Substitutions in a minibinder against a bacterial thermonuclease-family endonuclease

The target is a bacterial endonuclease of the thermonuclease family: MKISKKQIKLLIALLKDPRKFLIALFLFTFAYILNYDSGSYINAKVSRVVDGDTIEAKFEDEELKIRLFGIDAPESDQAYGKMAAQFLNAIVLNKEVVLNVKDEDKYGRILAIVYLNDKDINQVMVKNGFAWAYEHYSDLYVNEQNYAKENKKGLWVDENPIEPYKWRKQIRLK

The starting binder is a 73-residue minibinder: SESDEVRRIAYDWAKDEREETIAEVRRVTNSDEGGTLGGRRRKRRRLRSLASQLPLVTSLYLKFKAEVDALDQ

The two are predicted to dock like this:
């Protein structure tokens, strides 16, 4: 695996000036602590939609992998999975978004609420029936899910759609 | 087709979003909040936010409308 020229230049710049390196560490750590419980906001440009709840976005020449916080979209091989990805792609691809960072998982994905000009896109995905509200740790989007069910939006045209979690267990995808 | 269905859903969403944004501009413009200094400041901030949203949703609406119109030919 090759390390990019940008990564090498950034590392060299940080190593050349220990005060800048220490300041960057303090600022990054301080921002993390201040925003961990309340979230932090960064601006990024969406470069790729991976699926209905995962995007890639460019922040300061780095590609970030972002999981849409609080929602669970159908898997790519599941009913409405491709449609969820296509819908998200049509709205956010190549757009500047504001990421409200909620957490980082152990695989390096940033868990965030994605805003496009003050519109909560995670909410839009649930309200239009392209994702489930992920209720285990959050009730952020329960009302939007109820709206989608009542109005038979997207995946809710099926009376008994299969939750992505249960789909993953039945198919045992690797 | 599923792609055509997604295009129609995106069109409907953008159409409704644009209409709601316009309606919100009217509601904020007509609100009584402008009668106080604090209310005037809140009103101006809200109108600026709506002004930034409207070009985006209008652009998406026009894009999706053109795509749906092409499907109907």
């Amino acid at each position: 695996m090759k390390i990019s020229k940008k990564q090498i230049k950034l590392l060299i710049a940080l190593l050349k000036d220990p005060r800048k390196f220490l300041i960057a560490l303090f600022l990054f750590t301080f921002a993390y602590i201040l925003n961990y419980d309340s979230g932090s906001y960064i601006n990024a440009k969406v470069s790729r939609v991976v699926d209905g709840d995962t995007i890639e976005a460019k922040f300061e020449d780095e590609e970030l992998k972002i999981r849409l916080f609080g929602i669970d979209a159908p898997e790519s091989d599941q009913a409405y999975g491709k449609m969820a990805a296509q819908f998200l792609n049509a709205i956010v691809l190549n757009k500047e978004v504001v990421l409200n960072v909620k957490d980082e998982d152990k695989y390096g994905r940033i868990l965030a609420i994605v805003y496009l000009n003050d519109k909560d896109i995670n909410q839009v995905m649930v309200k239009n029936g392209f994702a489930w509200a992920y209720e285990h740790y959050s009730d952020l989007y329960v009302n939007e899910q109820n709206y989608a069910k009542e109005n038979k939006k997207g995946l809710w045209v099926d009376e008994n759609p299969i939750e992505p979690y249960k789909w993953r267990k039945q198919i045992r995808l690797k | 087709s599923e792609s055509d269905e997604v295009r129609r859903i995106a069109y409907d969403w953008a159409k409704d979003e644009r209409e709601e944004t316009i309606a919100e501009v009217r509601r904020v413009t007509n609100s009584d909040e402008g009668g106080t200094l604090g209310g005037r400041r809140r009103k101006r901030r809200r109108l600026r936010s709506l002004a930034s949203q409207l070009p985006l949703v209008t652009s998406l609406y026009l894009k999706f409308k053109a795509e749906v119109d092409a499907l109907d030919q």

All complexes described here are computed models, and the binding outcomes drawn from them are predictions, not measurements.

After Leu56Thr, in its second helix, the binder is predicted to bind about as before. Leucine rests against target Leu116 and Asn117, while the smaller threonine reaches only Asn117, so the Leu116 contact seems dispensable. The starting binder remains the parent, the best design so far, on which each new mutant is built.

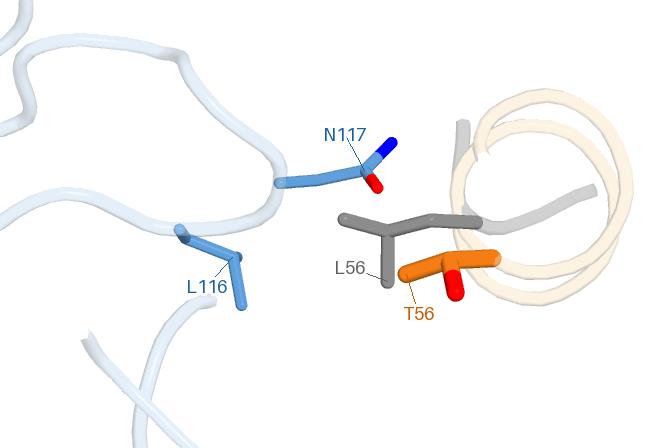
Binder Leu56Thr beside target Leu116 and Asn117, with the old side chain gray, the new one orange and target residues blue. Throughout, dashed lines are the polar contacts of just the one model drawn; the text goes by what most predictions agree on, which may be fewer bonds.

Assuming the binder acquires Glu2Pro, the complex is expected to be about as stable as before. Glu2, at the start of the first helix, lies against target Met83, whereas proline only grazes target Gln86. The glutamate's contact apparently adds little, and the parent is kept.

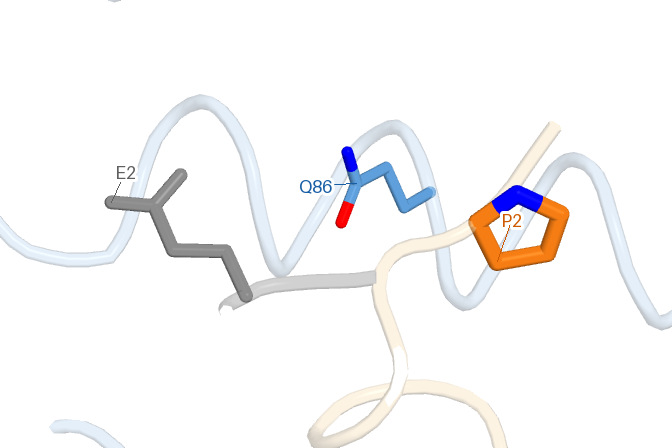
Glu2Pro near target Gln86, with the parent overlaid on the mutant's pose.

Binding-wise, the Gln53Pro mutant is predicted to be impaired. Gln53 meets target Asp118 in the parent, but the mutant cannot be placed reliably on the target. Proline lacks a backbone amide hydrogen and may distort the second helix, besides removing the glutamine's contact.

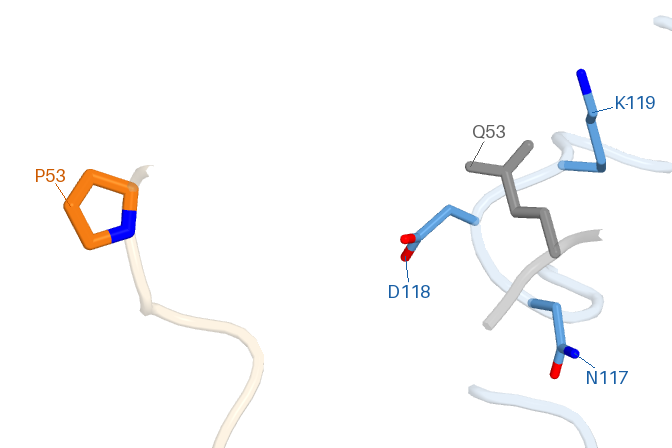
Gln53Pro overlaid on the parent's pose, with target Asn117, Asp118 and Lys119.

Mutant Leu62Pro roughly preserves predicted binding. Neither residue keeps up a contact with the target from this second-helix position, which may be why even proline is tolerated. The substitution is not carried forward.

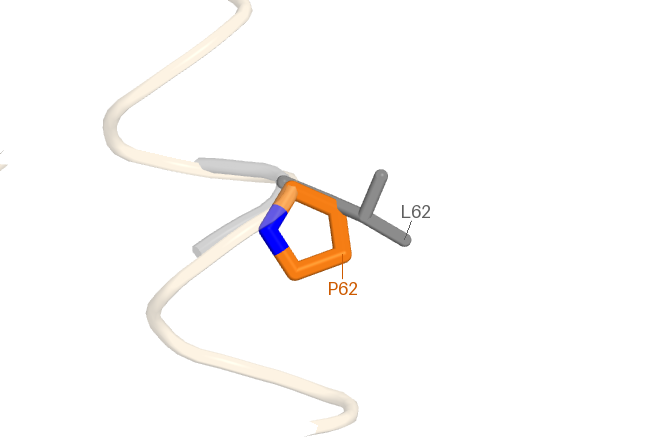
Leu62Pro, with no target residue near enough to draw.

In the Ile9Glu mutant, the modeled interaction with the target is weakened. Ile9, in the first helix, sits against target Phe87 and Phe130, and with glutamate there is no dependable bound arrangement. Burying a carboxylate against these aromatic rings is probably costly.

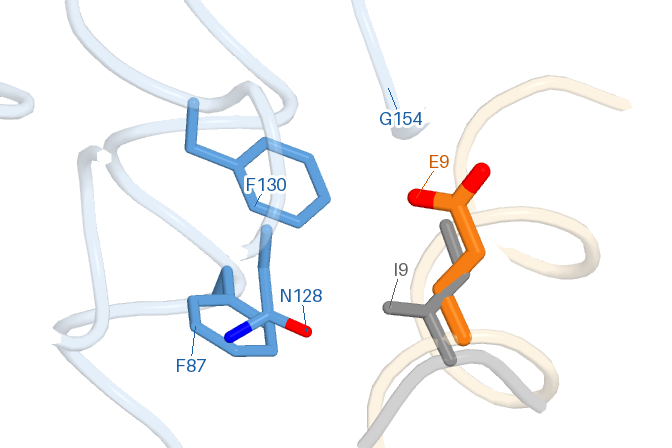
Ile9Glu with target Phe87, Asn128, Phe130 and Gly154.

Val6Asp: predicted binding deteriorates relative to the parent. Valine, a helical turn before binder Ile9, nestles among target Met83, Gln86 and Phe87, while the mutant's placement is uncertain. This largely nonpolar patch likely offers aspartate nothing to replace the water it would shed.

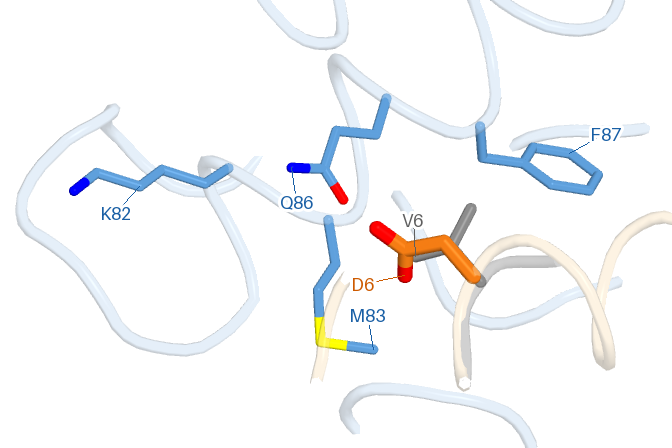
Val6Asp overlaid on the parent's pose, with target Lys82, Met83, Gln86 and Phe87.

After Glu17Lys, the binder is predicted to bind more loosely. Glu17, further along the first helix, lies against target Lys119 and forms a salt bridge with it. The mutant yields no trustworthy pose, plausibly because the substitution turns an attraction into a repulsion between positive charges.

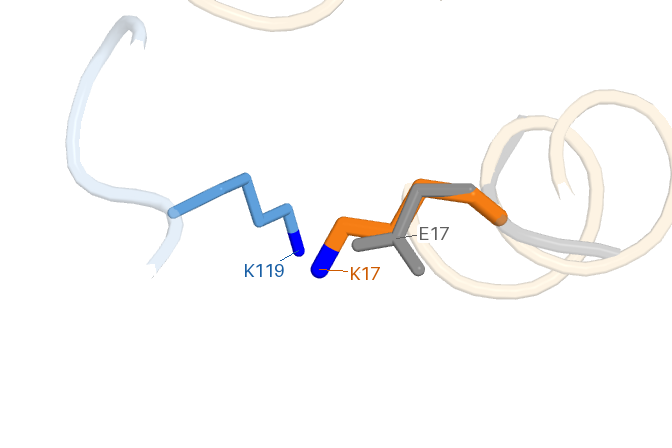
Glu17Lys overlaid on the parent's pose, beside target Lys119.

Assuming the binder acquires Leu60Phe, the complex is predicted to be far more stable. Leu60, in the second helix, only brushes target Ala90 and Ile91, whereas phenylalanine settles onto target Ile91 and Leu116. Binder Val57 also gains contact with target Lys119, and binder Phe64 with target Ile91. The larger ring seems to fill hydrophobic space that leucine leaves open. This mutant becomes the parent.

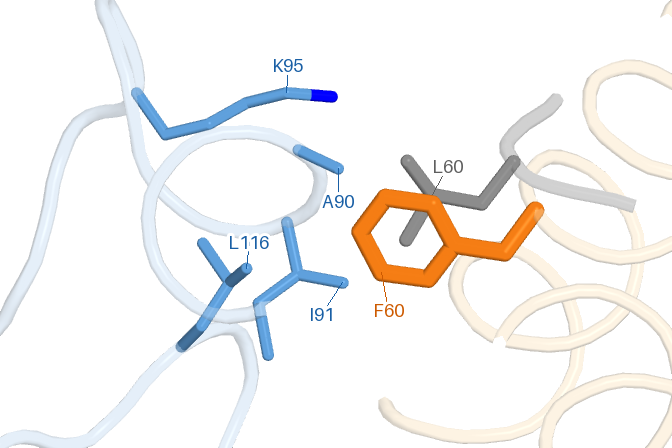
Leu60Phe with target Ala90, Ile91, Lys95 and Leu116.

In predicted binding, the Val6Leu mutant is severely impaired. Leucine keeps valine's contacts with target Gln86 and Phe87 but loses Met83. Hydrophobicity alone is apparently not enough here, and the longer side chain, branching further from the backbone, may fit the site poorly.

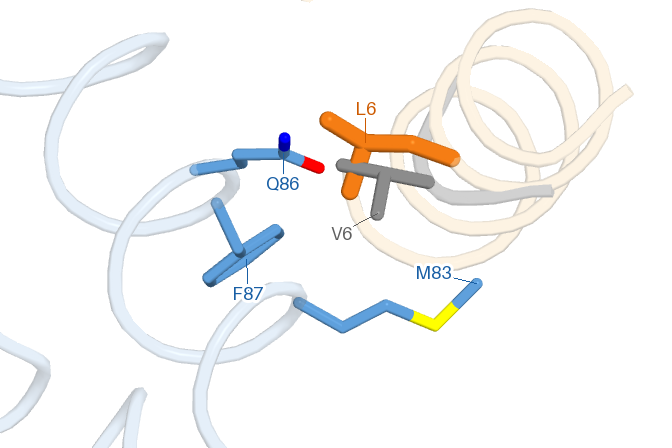
Val6Leu with target Met83, Gln86 and Phe87.

Mutant Ala10Leu shows enhanced binding in the prediction. Alanine, in the first helix, touches target Phe87, and leucine extends to target Ala90 as well. Binder Ile9 regains a contact with Phe87, while binder Val57 leaves target Lys119 and binder Lys63 loses its hydrogen bond to the Ala90 backbone. The added nonpolar packing seems to outweigh these losses. The parent now carries both Leu60Phe and Ala10Leu.

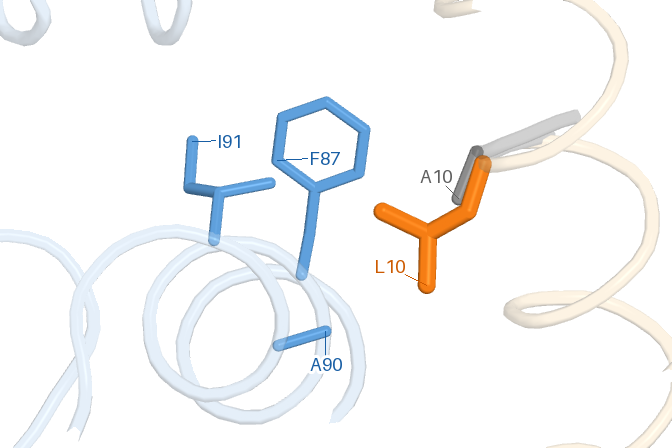
Ala10Leu with target Phe87, Ala90 and Ile91.

In the Lys63Arg mutant, the computed interaction is essentially preserved. Lys63, in the second helix, now hardly reaches target Ala90, and arginine restores the hydrogen bond to that residue's backbone. The bond appears to be worth little, perhaps because water competes for it, and the parent keeps lysine.

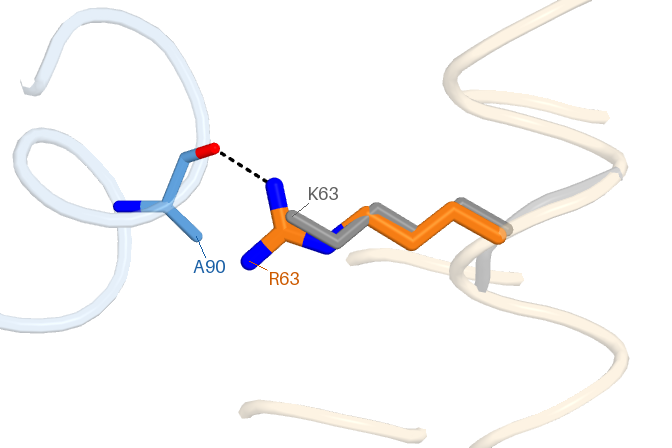
Lys63Arg beside target Ala90.

Phe64Tyr: binding is expected to fall below the parent's. Phe64, in the second helix, covers target Ala90 and Ile91, but tyrosine merely skims Ala90. Its hydroxyl may keep the ring from seating on this nonpolar surface. New contacts from binder Leu10 to target Ile91 and from binder Val57 to target Lys119 do not appear to compensate.

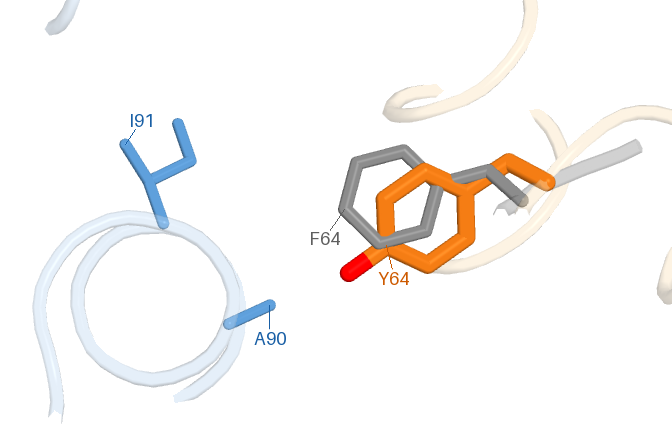
Phe64Tyr with target Ala90 and Ile91.

After Trp13Leu, the binder is expected to bind far more loosely. From the first helix, the parent's Trp13 spans target Phe87, Ile91, Val124 and Asn128, and without it the model finds no convincing way to dock the binder. Leucine is probably too small to stand in for the broad indole ring.

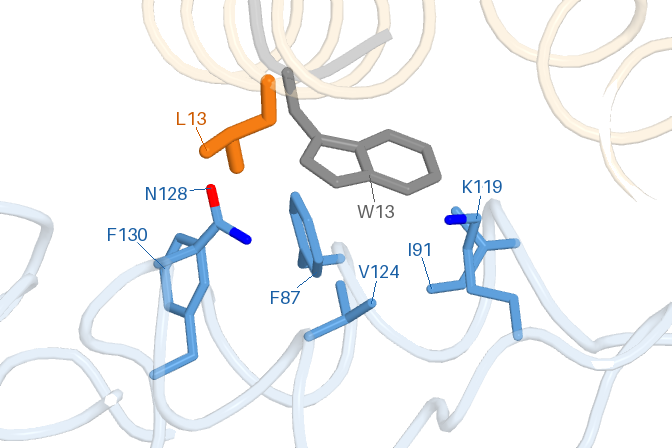
Trp13Leu overlaid on the parent's pose, with target residues including Phe87, Ile91, Val124 and Asn128.

Should the binder acquire Phe64Asp, the complex is predicted to be much less stable. Aspartate makes no lasting contact where phenylalanine meets target Ala90 and Ile91, and binder Phe60 comes away from target Leu116. Binder Leu10 gains target Ile91, and binder Glu17 forms a salt bridge with target Lys127, seemingly without making up the loss. Together with the tyrosine mutant, this suggests that position 64 needs a nonpolar side chain.

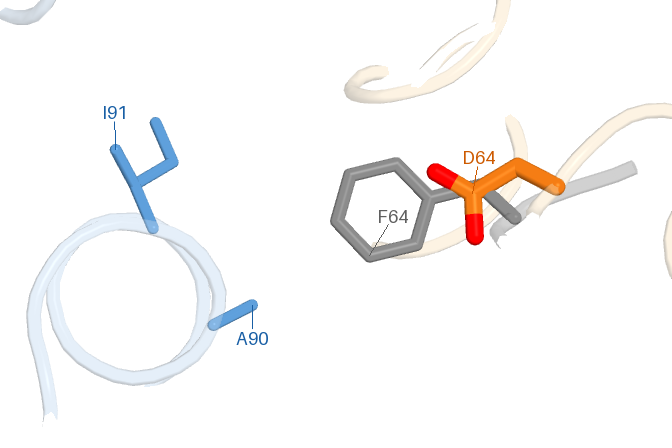
Phe64Asp with target Ala90 and Ile91.

Binding-wise, the Ile9Met mutant is modeled as about unchanged. Methionine retains target Phe130 but gives up Phe87. Target Ile91 gains binder Leu10 and loses binder Phe64, and binder Val57 returns to target Lys119. Set beside the glutamate mutant, this implies that nonpolar character matters more than exact shape at position 9. The parent keeps isoleucine.

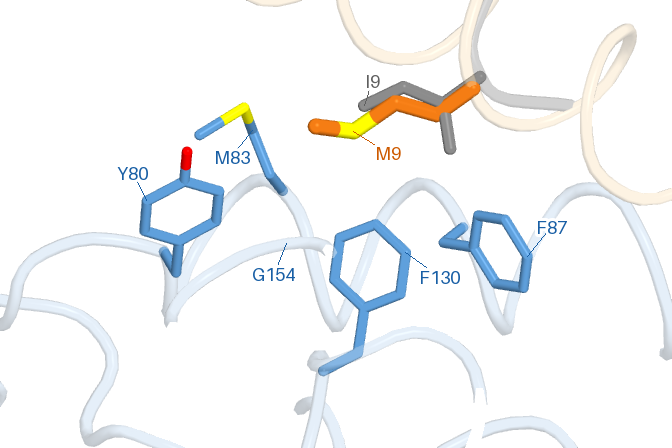
Ile9Met with target Tyr80, Met83, Phe87, Phe130 and Gly154.

Mutant Val6Ile leaves predicted binding about level with the parent's. Valine here contacts target Met83 and Gln86, while isoleucine contacts Gln86 and Phe87. Binder Ser52 gains a hydrogen bond to the backbone of target Asn117, and binder Val57 meets target Lys119, but binder Glu2 parts from Met83 and binder Phe64 from target Ala90 and Ile91. Since isoleucine and leucine both lose Met83, that contact does not explain their different outcomes. The beta branch shared by valine and isoleucine is a likelier reason. The parent keeps valine.

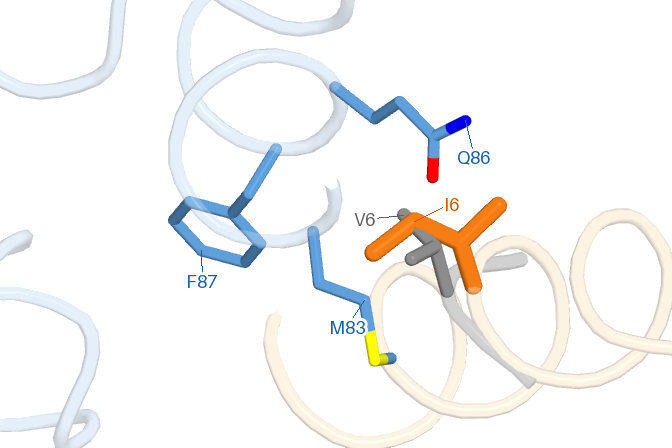
Val6Ile with target Met83, Gln86 and Phe87.

The best design overall carries Ala10Leu and Leu60Phe, has a confidently modeled interface, and is predicted to bind far better than the starting binder: SESDEVRRILYDWAKDEREETIAEVRRVTNSDEGGTLGGRRRKRRRLRSLASQLPLVTSFYLKFKAEVDALDQ

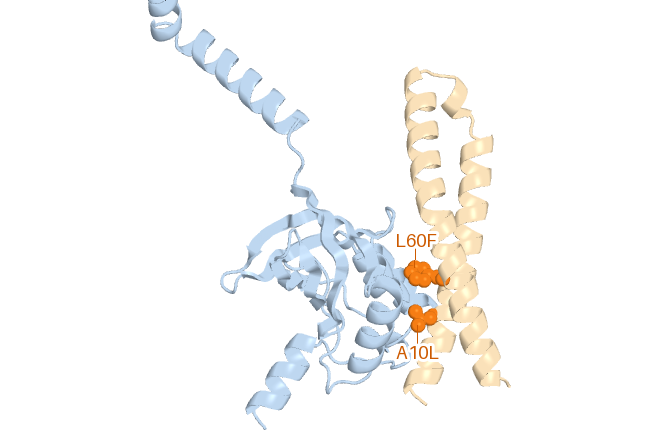
The final complex, with the target pale blue, the binder pale orange, and binder Leu10 and Phe60 as orange spheres.

The predictions favor a binder that covers the target's nonpolar surface around Phe87, Ala90, Ile91 and Leu116 with well-fitted hydrophobic side chains. On the binder's first helix, that means beta-branched valine or isoleucine at position 6, isoleucine or methionine at 9, leucine over alanine at 10 and the broad ring of tryptophan at 13, with glutamate at 17 to pair with target Lys119. On the second helix, it means phenylalanine at 60 and 64, with Gln53 retained against target Asp118. Binder positions 2, 56, 62 and 63 each tolerate the one substitution tried, without clear gain. The predictions disfavor a negative charge at 6, 9 or 64, a positive charge at 17, leucine at 6 or 13, tyrosine at 64 and proline at 53.